The target was a DUF3303 domain-containing protein from the Bacteroidota/Chlorobiota group: MDRYLVISPHIEADCKRAIVAIEAAGFITHFDWGCKGGEHCGWAIVEADSAKEAMLVVPSNSRQTARAVKLVKFSPAEVMAMHKP

The starting design was a 94-residue minibinder: GRDLKRDFFRQMADLIREVYRRGLSIREFTRRAQRIIRNFKRQLRRRGINLDEMVDQVEQLVLLVKILARKGFTARDLRDVLRKLRAIYRDHVS

The site combined a hydrophobic patch around the target's Phe27 and Leu56 with charged neighbours, including Glu47, Asp49, Glu53 and Arg63. The binder's third helix lay across it, and its fourth met the target near Ala24. All structures and binding effects described here were computed, and experiments would be needed to confirm them.

The first step put phenylalanine in place of the binder's Leu63, in the third helix, and predicted affinity rose. Leucine had touched the target's Phe27 and Glu53; the ring also reached Val46, Ala48, Ala54, Leu56 and Val57, probably filling the patch more completely. Binder Ile67 gained contact with Phe27, while Arg70 lost its salt bridge to target Glu47. This variant became the working design.

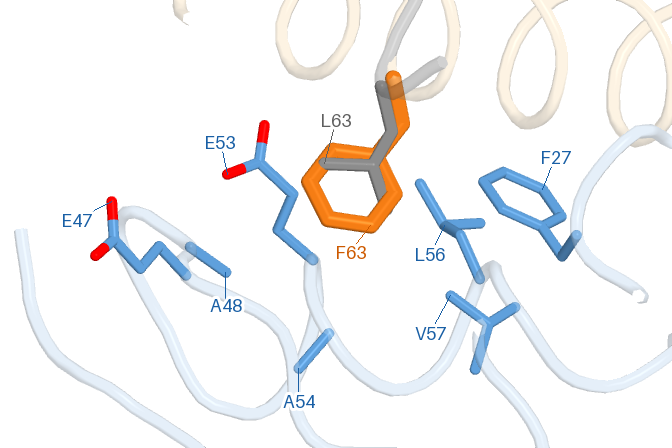
Phenylalanine (orange) in place of binder Leu63 (gray), with target residues including Phe27, Leu56 and Val57 in blue. These views use one predicted model apiece and draw its polar contacts as dashes; the text counts only contacts that most of the models share.

With leucine in place of Phe63 and tyrosine in place of Lys84, predicted affinity fell sharply. Leucine gave up the ring's extra packing. In the fourth helix, tyrosine lay against the target's Ala24 and Gly26 but lacked lysine's hydrogen bonds to the backbone of Glu23 and Ala24. Either loss could have mattered, and neither mutation was kept.

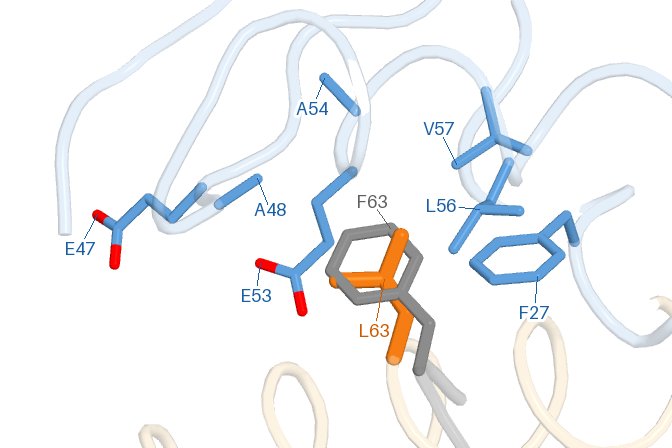
Leucine in place of binder Phe63, near target Phe27 and Val57.

The third step combined serine in place of Asp56, methionine in place of Gln60, leucine in place of Phe63 and isoleucine in place of Leu64. Predicted affinity fell steeply, and the variant was dropped. It could not be placed reliably on the target, so its contacts were unknown, although serine could not have preserved Asp56's salt bridge to target Arg63.

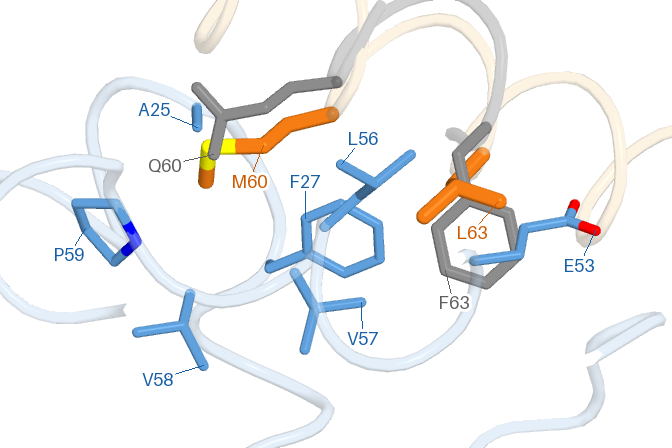
Leucine and methionine in place of binder Phe63 and Gln60, near target Phe27 and Leu56.

Arginine in place of Lys84, with aspartate in place of Tyr89, raised predicted affinity. Arginine retained the backbone hydrogen bonds and added a salt bridge to target Glu23, which suited its long reach and broad charged tip. Position 89 made no steady contact before or after, so arginine was the likelier contributor, though it was not tested alone. Both mutations were carried forward.

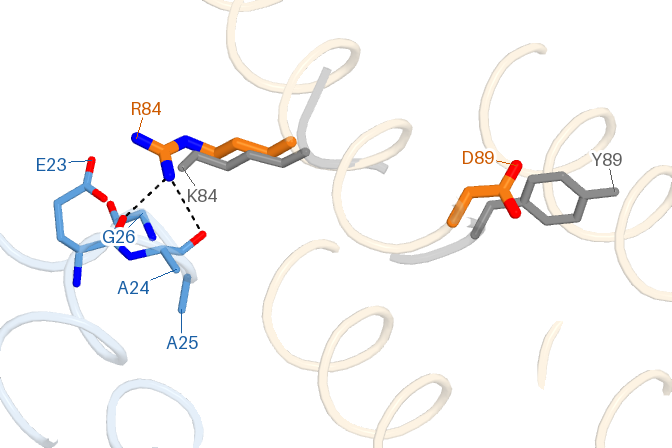
Arginine and aspartate in place of binder Lys84 and Tyr89, with target Glu23 and Ala24.

Alanine in place of Phe29 left predicted affinity about the same. Neither side chain at this second-helix position engaged the target steadily, and the loss of contact between binder Ile67 and target Phe27 had no evident cost. Phe29 was retained.

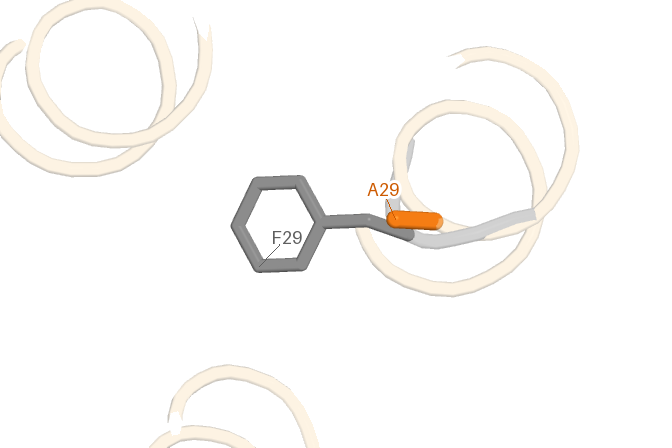
Alanine in place of binder Phe29, with no target residue close enough to be drawn.

Glutamate in place of Leu64 and glycine in place of Lys66 brought a large fall in predicted affinity, and were discarded. No dependable binding arrangement emerged. Leu64 had rested on the target's Gly26 and Phe27, an unpromising setting for a charge. Glycine removed the side chain that had paired with target Asp49 and Glu53, and may also have loosened the helix.

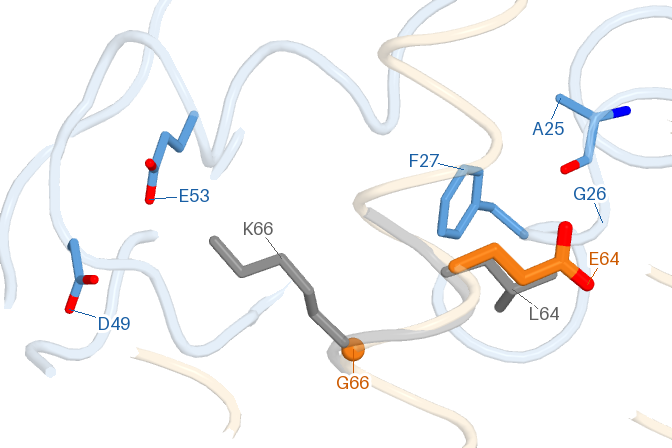
Glutamate and glycine in place of binder Leu64 and Lys66, near target Phe27, Asp49 and Glu53.

In the seventh step, methionine in place of Gln60 and lysine in place of Arg70 lowered predicted affinity. Methionine packed against the target's Leu56 and Pro59 but lost glutamine's hydrogen bond to the Leu56 backbone. Lysine exchanged contact with target Met1 for a salt bridge to Glu47. These gains apparently did not offset the losses, and the working design stood.

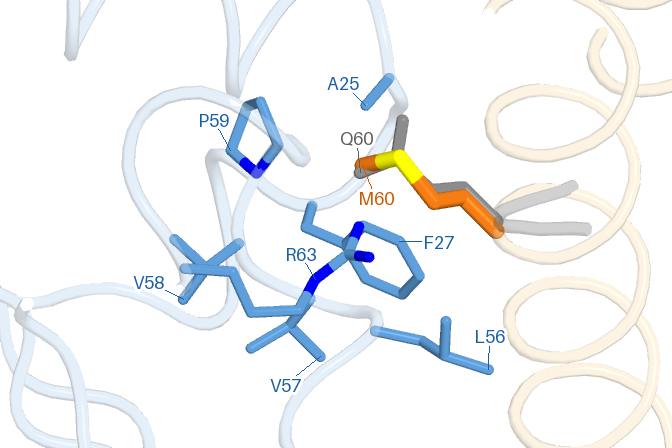
Methionine in place of binder Gln60, near target Leu56 and Pro59.

Glycine in place of Leu64, leucine in place of Ile67, glutamate in place of Arg70 and methionine in place of Arg84 together made predicted affinity fall markedly. Leu67 reached further, to the target's His30 and Val46, but glycine only grazed Phe27, glutamate brought a like charge close to Glu47, and methionine lost arginine's hydrogen bonds and salt bridge. The cost could not be apportioned, and none was kept.

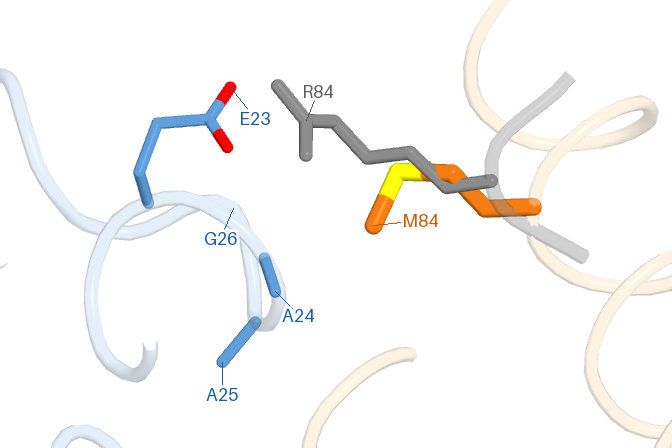
Methionine in place of binder Arg84, near target Glu23 and Ala24.

The ninth step introduced valine in place of Gln60, tyrosine in place of Phe63, serine in place of Lys66 and glutamine in place of Arg70. Predicted affinity fell far below that of the working design, which was retained. The variant's position on the target was uncertain. It had lost a hydrogen-bonding side chain and positive charges facing the acidic rim, so tyrosine's added hydroxyl could not be singled out.

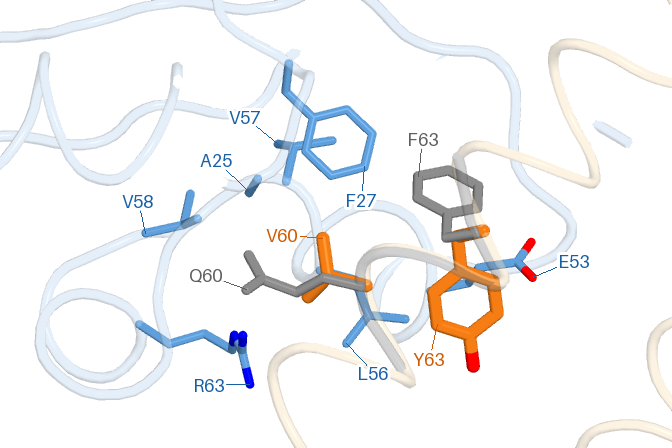
Tyrosine and valine in place of binder Phe63 and Gln60, laid onto the earlier pose near target Phe27 and Leu56.

With methionine in place of Phe63 and lysine in place of Arg70, the fall in predicted affinity was large. Lysine again paired with target Glu47. Methionine reached the target's Phe27, Ala48, Glu53 and Leu56 but missed Val46, Ala54 and Val57, suggesting that a flexible chain filled the patch less well than a flat ring. The pair was set aside.

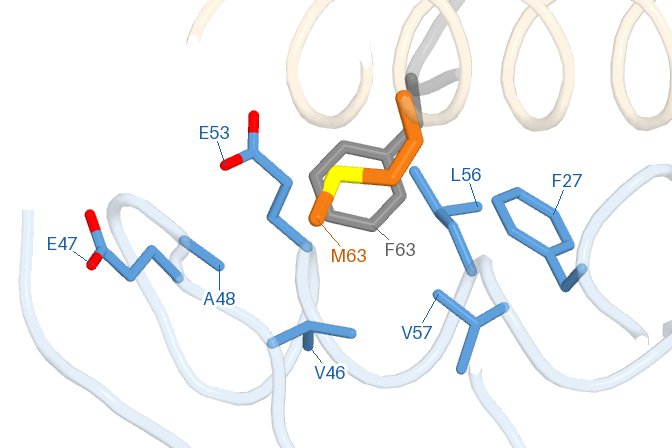
Methionine in place of binder Phe63, near target Phe27, Val46 and Val57.

Leucine in place of Phe63, accompanied by alanine in place of Arg79, lowered predicted affinity and was not adopted. Position 79 had no steady contact in either form, while leucine again touched only the target's Phe27 and Glu53. Binder Arg70 regained its bridge to target Glu47, apparently without making up for the ring.

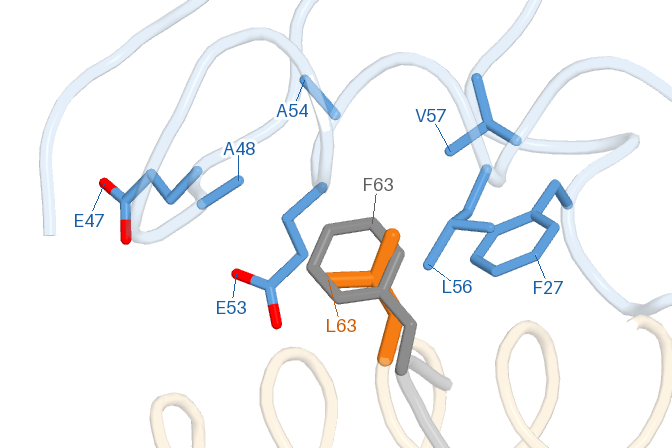
Leucine in place of binder Phe63, near target Phe27 and Glu53.

The twelfth step put glycine in place of Asp7, alanine in place of Leu51, lysine in place of Leu68 and arginine in place of Ile88, and predicted affinity rose. None of the original residues had contacted the target steadily, and of the new ones only Arg88, in the fourth helix, brushed its Ala24 and Ala25. These contacts did not explain the gain. All four mutations entered the working design.

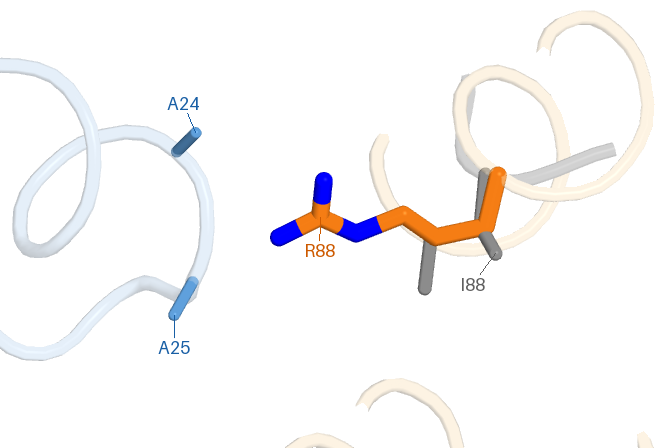
Arginine in place of binder Ile88, near target Ala24 and Ala25.

Lysine in place of Asp56, on its own, caused predicted affinity to fall sharply. The aspartate's salt bridge to target Arg63 gave way to packing against Ser60, and binder Gln60 lost its packing on target Leu56. The result suggested that this end of the third helix needed a negative charge opposite the arginine, and Asp56 stayed.

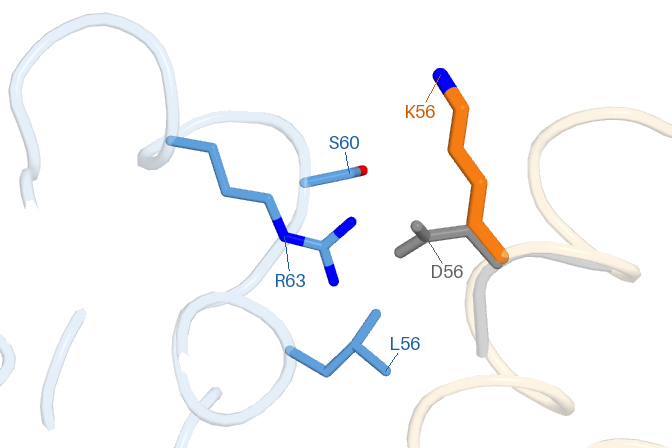
Lysine in place of binder Asp56, near target Ser60 and Arg63.

Predicted affinity also fell steeply with aspartate in place of Phe63, which was rejected. No trustworthy model of the complex resulted. A short, charged side chain would probably have left the hydrophobic patch unfilled while sitting near the target's like-charged Glu53.

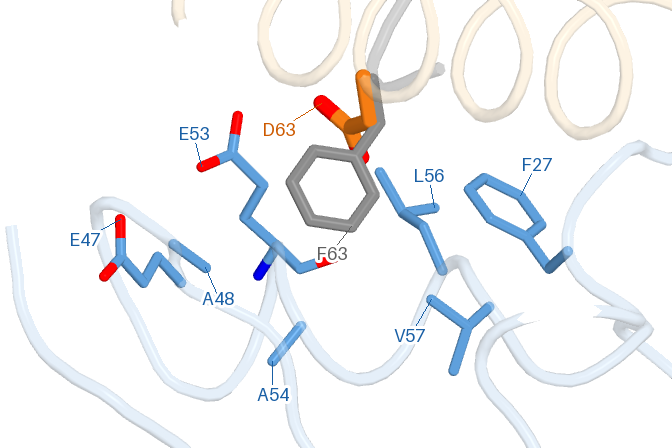
Aspartate in place of binder Phe63, laid onto the earlier pose near target Phe27 and Glu53.

Methionine in place of Phe63 with isoleucine in place of Arg70 produced a large fall in predicted affinity. Methionine again covered only part of the patch. Isoleucine still touched the target's Met1 and Glu47, but lacked the salt bridge and backbone hydrogen bond that arginine made with Glu47 in this working design. Both mutations were abandoned.

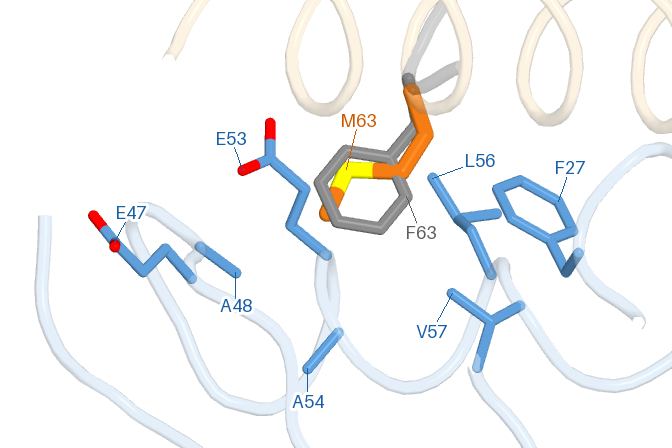
Methionine in place of binder Phe63, near target Ala48 and Leu56.

When asparagine was put in place of both Gln60 and Phe63, predicted affinity fell heavily, and the variant was not pursued. Its placement was too doubtful to assign contacts. The shorter amide at position 60 may have failed to reach the target's Leu56 backbone, and that at position 63 offered little hydrophobic surface.

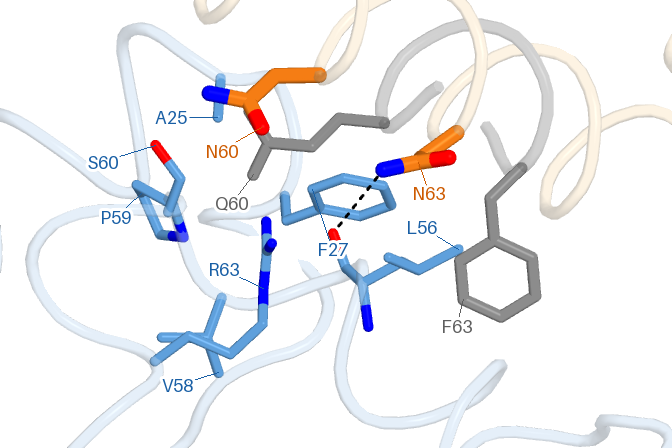
Asparagine in place of binder Phe63 and Gln60, near target Phe27 and Leu56.

Threonine in place of Phe63 and tryptophan in place of Arg88 lowered predicted affinity greatly. The small threonine touched only the target's Phe27 and Leu56, and tryptophan found no steady partner. Binder Arg70 gained salt bridges to target Asp49 and Glu53, but these seemingly could not replace the lost packing. The working design was unchanged.

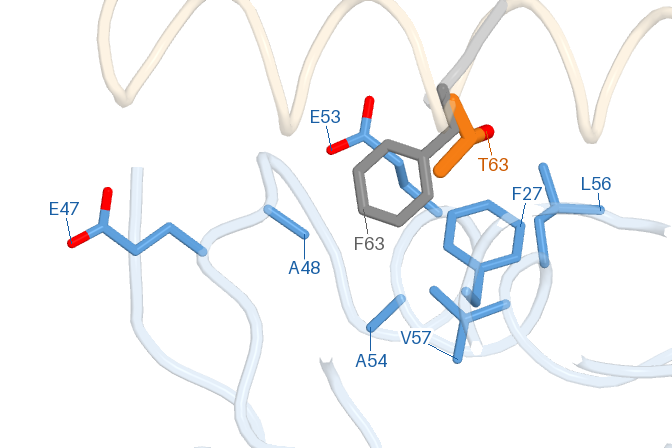
Threonine in place of binder Phe63, near target Phe27 and Leu56.

The best design overall combined the mutations of the first, fourth and twelfth steps. Its interface was confidently modelled, and its predicted affinity was far above that of the starting design: GRDLKRGFFRQMADLIREVYRRGLSIREFTRRAQRIIRNFKRQLRRRGINADEMVDQVEQLVFLVKIKARKGFTARDLRDVLRRLRARDRDHVS

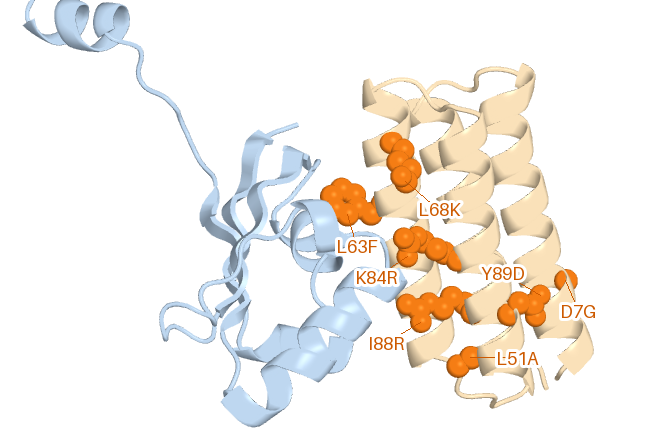
The final complex, with the target pale blue, the binder pale orange and side chains that differ from the start as orange spheres.

The predictions favored phenylalanine at binder position 63, spanning the target's patch from Phe27 to Val57, with hydrophobic Leu64 and Ile67 alongside. Around this core they favored complementary polar groups: binder Asp56 opposite target Arg63, Gln60 bonded to the Leu56 backbone, Lys66 facing Asp49 and Glu53, Arg70 at Glu47, and Arg84 at Glu23. The evidence was firmest for Phe63 and Asp56, since the others changed only in combination. They disfavored smaller, more flexible or polar side chains at position 63, a positive charge at position 56, and combinations that stripped packing from position 64 or removed the positive charges facing the target's acidic rim.